Changing a nanobody against a bacterial N-acetyltransferase

The target is [ribosomal protein bS18]-alanine N-acetyltransferase from Halomonadaceae.

Target sequence: MTEAQRLALQALNGRYLAELAALERLGQRYPWSEGQLAKALDDADTNVWGALAGEGYVLGFAVLCRLPFDAELQAITVAPAARRQGIAGALLVRLEQQARAWGSERLLLEVRESNTAAIALYRGHGFVEDGRRRGYYPALAGQREDALLMSRPLI

Starting nanobody, numbered sequentially along the chain: EVQLLESGGGLVQPGGSLRLSCAASGFTSDDDMMSWVRQAPGKGPEWVSGIELDDGNIYYADSVKGRFTISRDNSKNTLYLQMNSLRAEDTAVYYCARGRSVDGPYRIRIKYRGQGTLVTVSS

Here is the predicted structure of the unmutated complex.
């Protein structure tokens, strides 16, 4: 407990691609593809932030995209075995700092309406629901699921 | 590749008119709104007007209603803003922008914008 819980938050580059893809498949019901992750790691307007264990392996990551006026959290994934240790919250704080450094007006995100754990996390970090897109996400058996649109002002 | 290129800005006296254009390319069909957003020196961005791409509904900010007219030429994928009765407070960089409409025109989320075109309204 004393050493294993120390986190290093850092920007990740493309050498982490395989590890992030594996983590994403493990940690998400609807994972991003390796191609999507590669694009995010290579994009000049997108930062991928990792929370690394003392041994250097990635416990969680988040994808933050710079938009013309705002910033958008596009993905956040924490390893199942590392959940409930404040990692997602630490990543959110770091993303908020980066978005403020960019001068972003708001931090935006979209989340499946059924993802009650993520929604609770976001509300605890000052996000409010400001919209909904009906049937936005594909779901099992050809069904669709609504997206909640949430934002947090940064200025 | 998504691109938005604004033109038509310039210097005009109060009460005058200008017509802005935006050439759009690289977009596929979707549910977005095409908008004009302006930013005055030292101020935050202000949404001005938009057209929903799916149904063509048009919206204006209260500050420009009755003076500005937005229109779109679908055959040329071009967005226009006719600005009449210009005032000094209309001075700004005007951006052509595209983003999702979220439960109404004033809650749009801008995903793309162009480089902007400067409109200066001065005596």
């Amino acid at each position: 407990m004393t050493e294993a819980q120390r986190l290093a938050l850092q920007a990740l580059n493309g050498r982490y691609l395989a590890e992030l893809a594996a983590l994403e498949r493990l940690g998400q019901r609807y994972p991003w593809s390796e191609g999507q992750l590669a694009k995010a790691l290579d994009d000049a307007d997108t930062n991928v932030w990792g929370a690394l264990a003392g041994e250097g392996y990635v416990l969680g990551f988040a994808v933050l995209c710079r938009l013309p006026f705002d910033a958008e959290l596009q993905a956040i994934t924490v390893a199942p075995a590392a959940r409930r240790q404040g990692i997602a919250g630490a990543l959110l704080v770091r993303l908020e700092q980066q978005a403020r450094a960019w001068g972003s007006e708001r931090l935006l995100l979209e989340v499946r309406e059924s993802n009650t754990a993520a929604i609770a996390l976001y509300r605890g970090h000052g996000f409010v629901e400001d919209g909904r897109r009906r049937g936005y996400y594909p779901a099992l058996a050809g069904q669709r699921e609504d997206a909640l649109l949430m934002s947090r002002p940064l200025i | 590749e998504v691109q938005l290129l604004e033109s038509g800005g310039g210097l005009v006296q109060p009460g005058g008119s200008l017509r802005l254009s935006c050439a759009a390319s690289g977009f596929t069909s979707d549910d977005d709104m095409m908008s004009w957003v302006r930013q005055a020196p030292g101020k935050g961005p202000e949404w001005v007007s938009g057209i929903e791409l799916d149904d063509g509904n048009i919206y204006y900010a209260d500050s420009v209603k009755g003076r500005f007219t937005i229109s779109r030429d679908n055959s040329k994928n071009t967005l226009y803003l006719q600005m009449n009765s210009l005032r000094a407070e209309d001075t700004a960089v005007y951006y052509c922008a595209r983003g999702r409409s979220v439960d109404g025109p004033y809650r749009i989320r801008i995903k793309y914008r162009g480089q902007g075109t400067l409109v200066t309204v001065s005596s």

All structures and shifts in binding described here are computed, not measured in the lab.

1. Do D32P and R107N bring about stronger binding than the starting design, our first reference? Yes, stronger binding is predicted. In the binder's CDR3 loop, R107 hydrogen-bonds to the backbone of target D130. The shorter, neutral N107 bonds to both target R106 and D130, and binder I108 gains a backbone hydrogen bond to R106. Position 32, in CDR1, has no lasting contact either way, so N107 is the likelier contributor, though it is not tested alone. Both changes enter the reference.

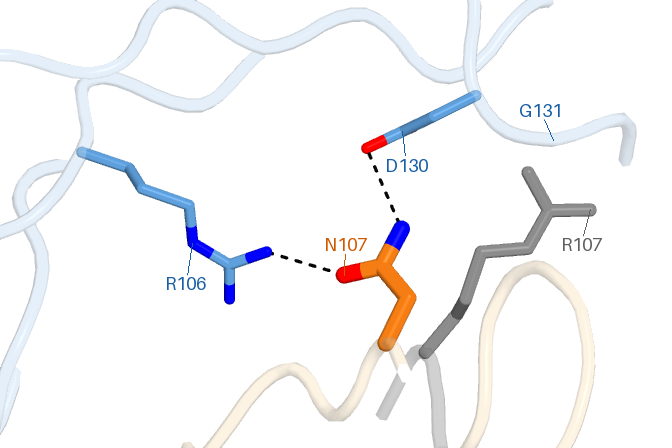
R107N beside target R106, D130 and G131, with the old side chain gray, the new one orange and target residues blue. Each close-up shows one of several predicted models, with close polar atoms joined by dashes; only those that persist from model to model count as bonds in the text.

2. Do V102N and R109E, both in CDR3, hurt or help binding? They are predicted to hurt badly. Binder V102 rests against target D130 and L149. Binder R109 lies against target L108, hydrogen-bonds to the backbones of L109 and M150, and forms a salt bridge with D130. The variant cannot be placed reliably on the target, plausibly because glutamate would repel D130 and asparagine suits the greasy L149 poorly.

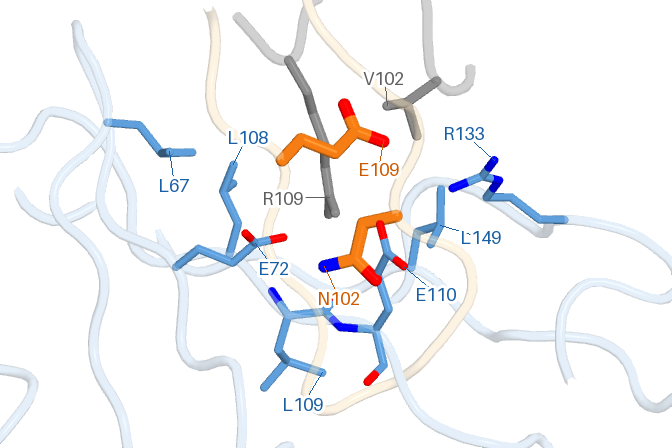
R109E and V102N laid onto the reference pose, near target L108, L109, E110 and L149.

3. In your view, do D103R and R109A make the binder stick better? No, modelled binding is far worse, and no dependable arrangement emerges. In the reference, both CDR3 residues touch target D130. Alanine cannot supply the salt bridge or side-chain hydrogen bonds of R109, and a new arginine at 103 apparently does not stand in for it.

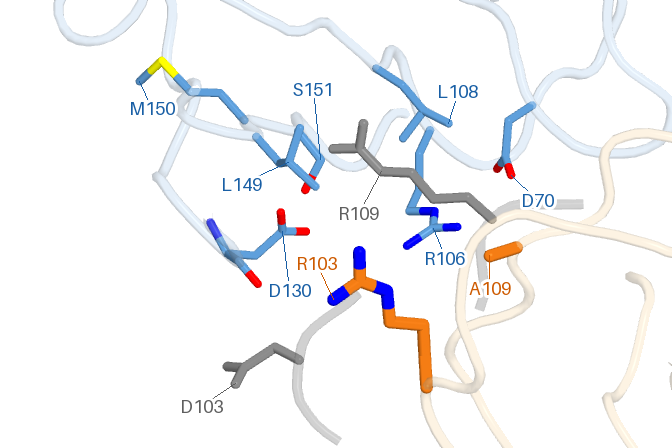
R109A and D103R laid onto the reference pose, near target L108, D130 and M150.

4. What would you expect I58T and R100F to do to binding, if anything? They are predicted to strengthen it. In the reference, R100 of CDR3 presses against target R133, putting two positive charges close together. Phenylalanine keeps the contact without the repulsion, and aromatic rings generally sit well against arginine. That may explain the gain, although I58T, in CDR2 and without steady contact before or after, could contribute. Both changes carry forward.

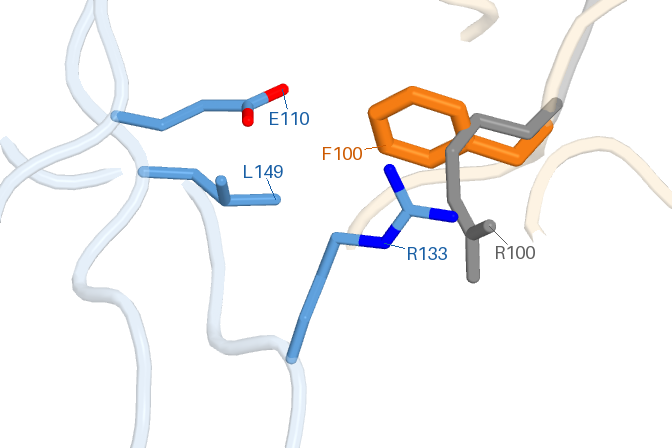
R100F with target E110, R133 and L149.

5. Do I108D and K111L give stronger binding than the reference? No, computed binding weakens sharply. In CDR3, I108 makes its backbone hydrogen bond to target R106, while K111 leans on target L67 and pairs with the negative E72. Leucine cannot keep that salt bridge, and aspartate may unsettle the loop. The variant's placement is too uncertain to check either idea.

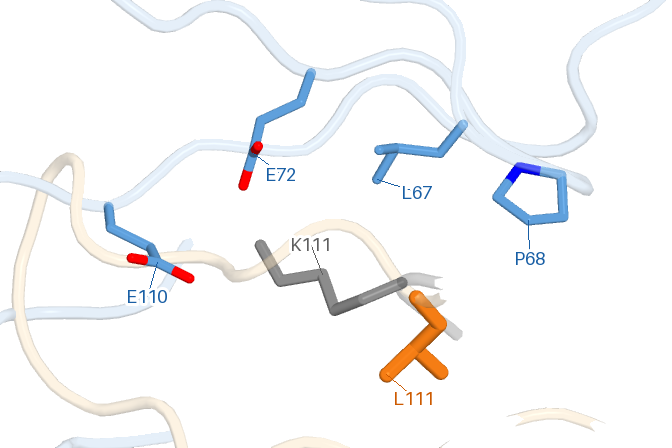
K111L laid onto the reference pose, near target L67, P68 and E72.

6. Would you say F100Y and I108E hurt or help? They hurt greatly in the prediction. Binder Y100 still lies against target R133 and adds a hydrogen bond to E110, which looks harmless. Binder E108, however, only grazes target R106, and the backbone hydrogen bond is gone. Suspicion therefore falls on the acid at 108, though a cost from tyrosine cannot be excluded.

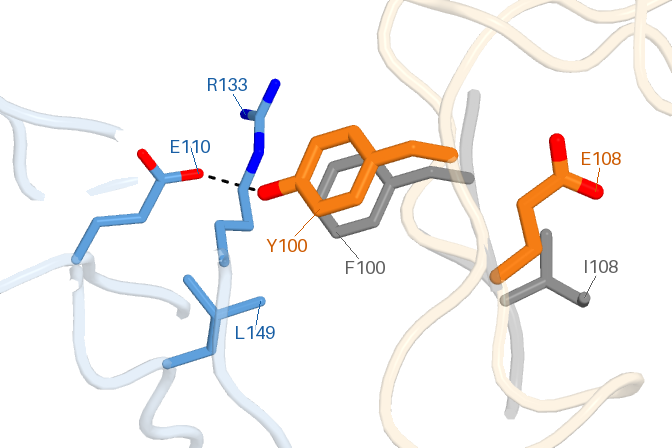
The F100Y and I108E variant with target E110, R133 and L149.

7. Do you think D31Q and R109F make the binder hold on better? No, predicted binding is much worse. Position 31, in CDR1, makes no stable contact in either form. Binder F109 touches target R106, L108, D130 and L149, but loses arginine's salt bridge and its hydrogen bonds to the target backbone. Filling this space seems insufficient without the polar bonds.

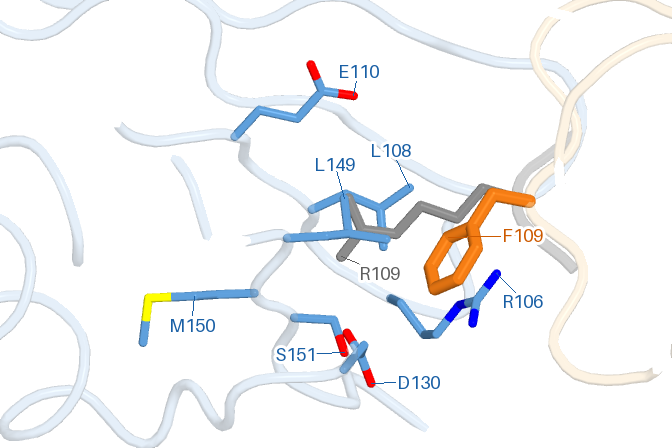
R109F among target R106, L108, D130, L149 and M150.

8. What effect, if any, would you expect from F100R and N107Y? Binding is predicted to fall steeply, with no trustworthy placement of the binder. Restoring arginine at 100 would bring a positive charge back beside target R133. Tyrosine at 107 replaces a small residue that hydrogen-bonds to target R106 with a bulky ring. Either change could be responsible.

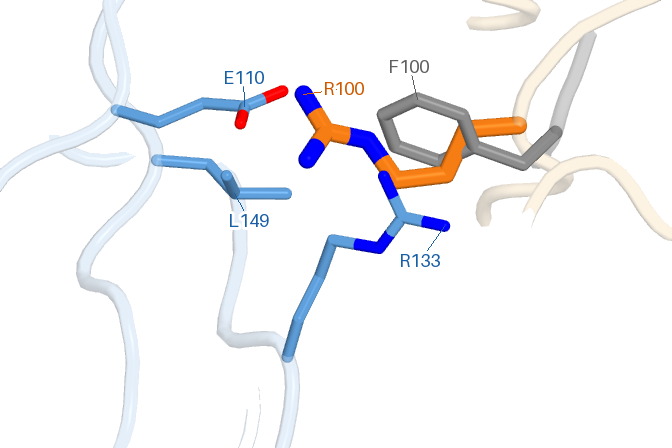
F100R laid onto the reference pose, near target E110, R133 and L149.

9. Do D30I and F100E produce stronger binding than the reference? No, modelled binding is far weaker, and the binder's position becomes uncertain. In the reference, D30 of CDR1 makes a backbone hydrogen bond to target R133, which binder F100 also touches. Glutamate might seem a natural partner for R133, but the target's acidic E110 is nearby too, and the ring's packing is sacrificed. D30I may add its own cost.

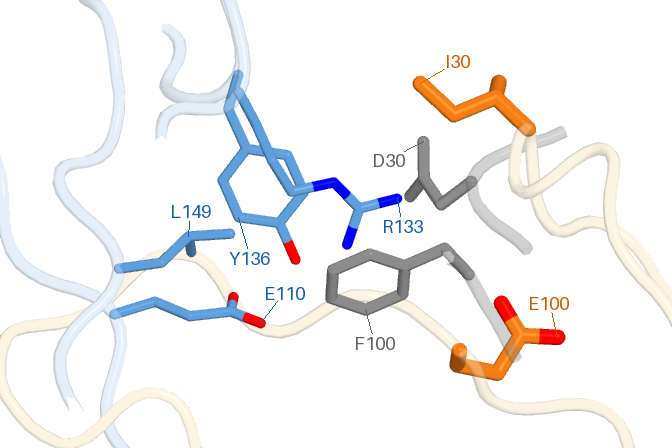
F100E and D30I laid onto the reference pose, near target E110, R133 and Y136.

10. Do D30P and R109G help or hurt? The prediction is that they hurt severely, leaving no well-defined complex. Glycine has no side chain to reach target L108, D130 or the backbones of L109 and M150. Proline constrains the binder's backbone at 30 and could disturb its bond to target R133.

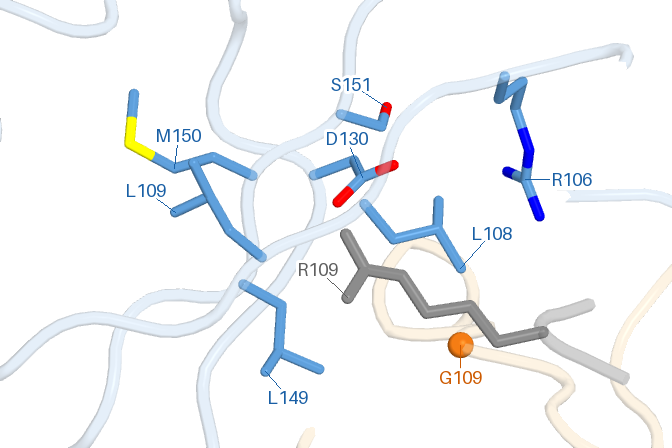
R109G with target L108, L109, D130 and M150.

11. Would you judge that N107L and R109G make the binder stick better? No, computed binding is far poorer, and the new contacts cannot be read with confidence. Leucine's side chain cannot hydrogen-bond to target R106 as asparagine's can, and glycine again removes the salt bridge to target D130. Keeping binder D30 this time brings no rescue, which points toward R109G as a shared cause.

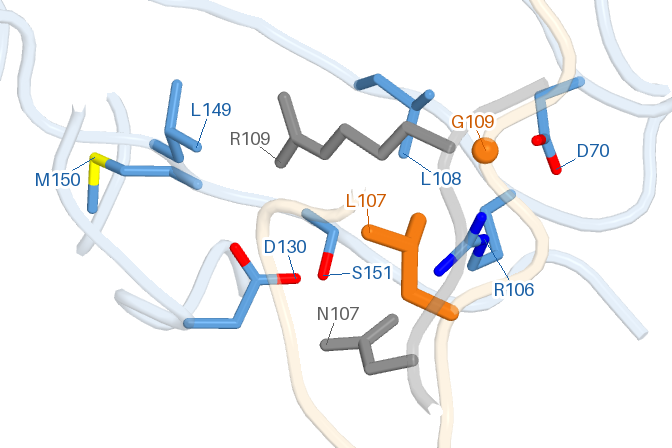
R109G and N107L laid onto the reference pose, near target R106, L108 and D130.

12. What should R109Q and K111D do to the strength of binding? They are expected to weaken it greatly. Binder R109 and K111 pair with target D130 and E72 respectively. Glutamine removes the first positive charge and aspartate reverses the second, so neither salt bridge could survive. That may be why no convincing bound arrangement appears.

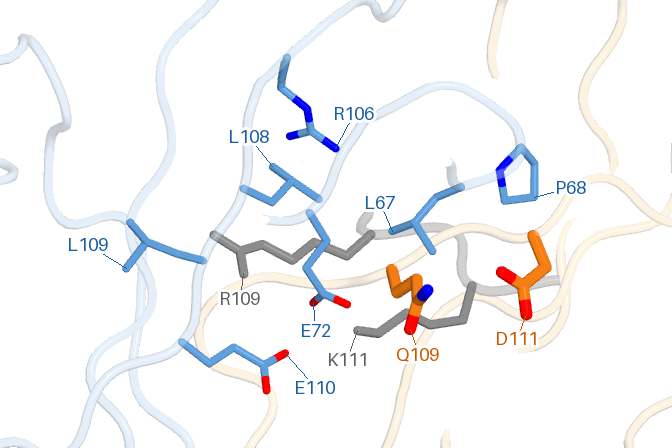
R109Q and K111D laid onto the reference pose, near target L67, E72 and L108.

13. Do D31L and M34E lead to stronger binding than the reference? Yes, binding is predicted to strengthen. Neither CDR1 position holds a steady contact with the target before or after, so the contacts do not explain the gain. Both changes join the reference.

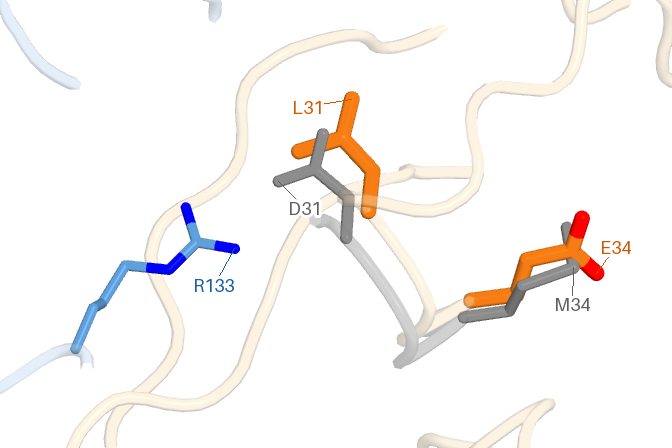
D31L and M34E with target R133.

14. Are I108D and Y112L, both in CDR3, a help or a hindrance? They are a major hindrance to modelled binding, and the variant has no reliable placement. Binder Y112 only brushes target P68, whereas I108 supplies the backbone bond to target R106. Every variant with an acid at 108 has fared badly, perhaps by shifting the loop, although each carries a second change.

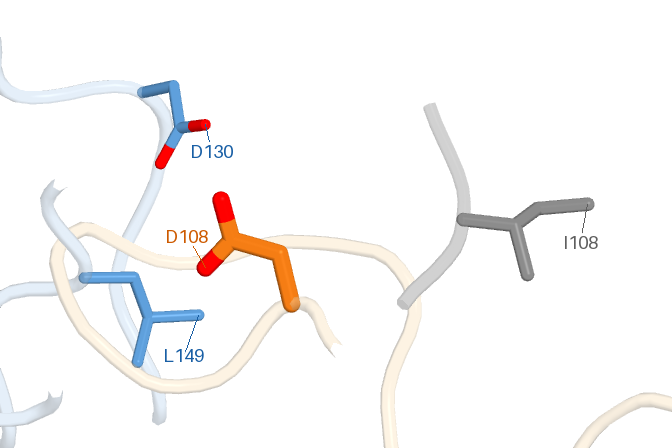
I108D laid onto the reference pose, with target D130 and L149.

15. As you see it, do D103I and R109Y improve the binder's grip? No, predicted binding is worse, though the drop is less severe than in the other trials replacing R109. Binder I103 rests on target D130, which D103 scarcely reaches. Binder Y109 contacts target R106, L108 and L149 and hydrogen-bonds to D130 and the M150 backbone, but lacks the salt bridge and the bond to the L109 backbone. Its hydroxyl seems to recover only part of arginine's role, and the reference stands.

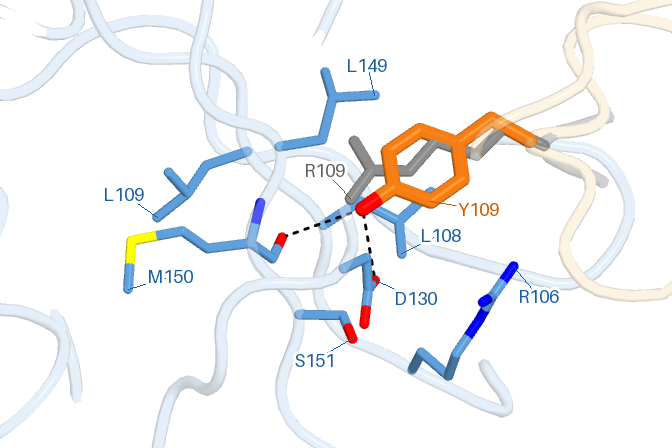
R109Y among target R106, L108, D130, L149 and M150.

The best design overall comes from trial 13 and carries D31L, D32P, M34E, I58T, R100F and R107N. It is predicted to bind far better than the starting nanobody, with a confidently modelled interface.

Final sequence: EVQLLESGGGLVQPGGSLRLSCAASGFTSDLPMESWVRQAPGKGPEWVSGIELDDGNTYYADSVKGRFTISRDNSKNTLYLQMNSLRAEDTAVYYCARGFSVDGPYNIRIKYRGQGTLVTVSS

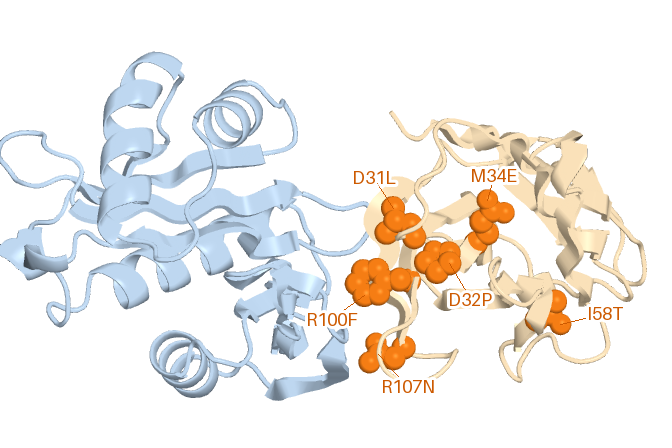
The whole final complex, with the target pale blue, the binder pale orange and side chains that differ from the start as orange spheres.

For this target, the predictions favor a CDR3 that combines packing with well-placed positive charges. Arginine suits binder position 109, where it lies against target L108 and L149, pairs with D130 and bonds to the backbones of L109 and M150. Lysine at binder 111 meets target E72. At binder 100, uncharged phenylalanine against target R133 and L149 is favored. Isoleucine is worth keeping at 108, whose backbone bond to target R106 first appears alongside the small, polar N107.

Around that core, binder V102 covers target D130, G131 and L149, and binder D30 makes a backbone bond to target R133. Binder I110 and the framework residues V37, P45, Y95 and R113 gather around target F69, suggesting a need for nonpolar surface there, though no trial varies them.

The predictions argue against replacing binder R109 or K111, putting an acid at 108, placing either charge at 100, or adding a bulky hydrophobic side chain at 107. Because the changes all come in pairs, each of these preferences remains an inference.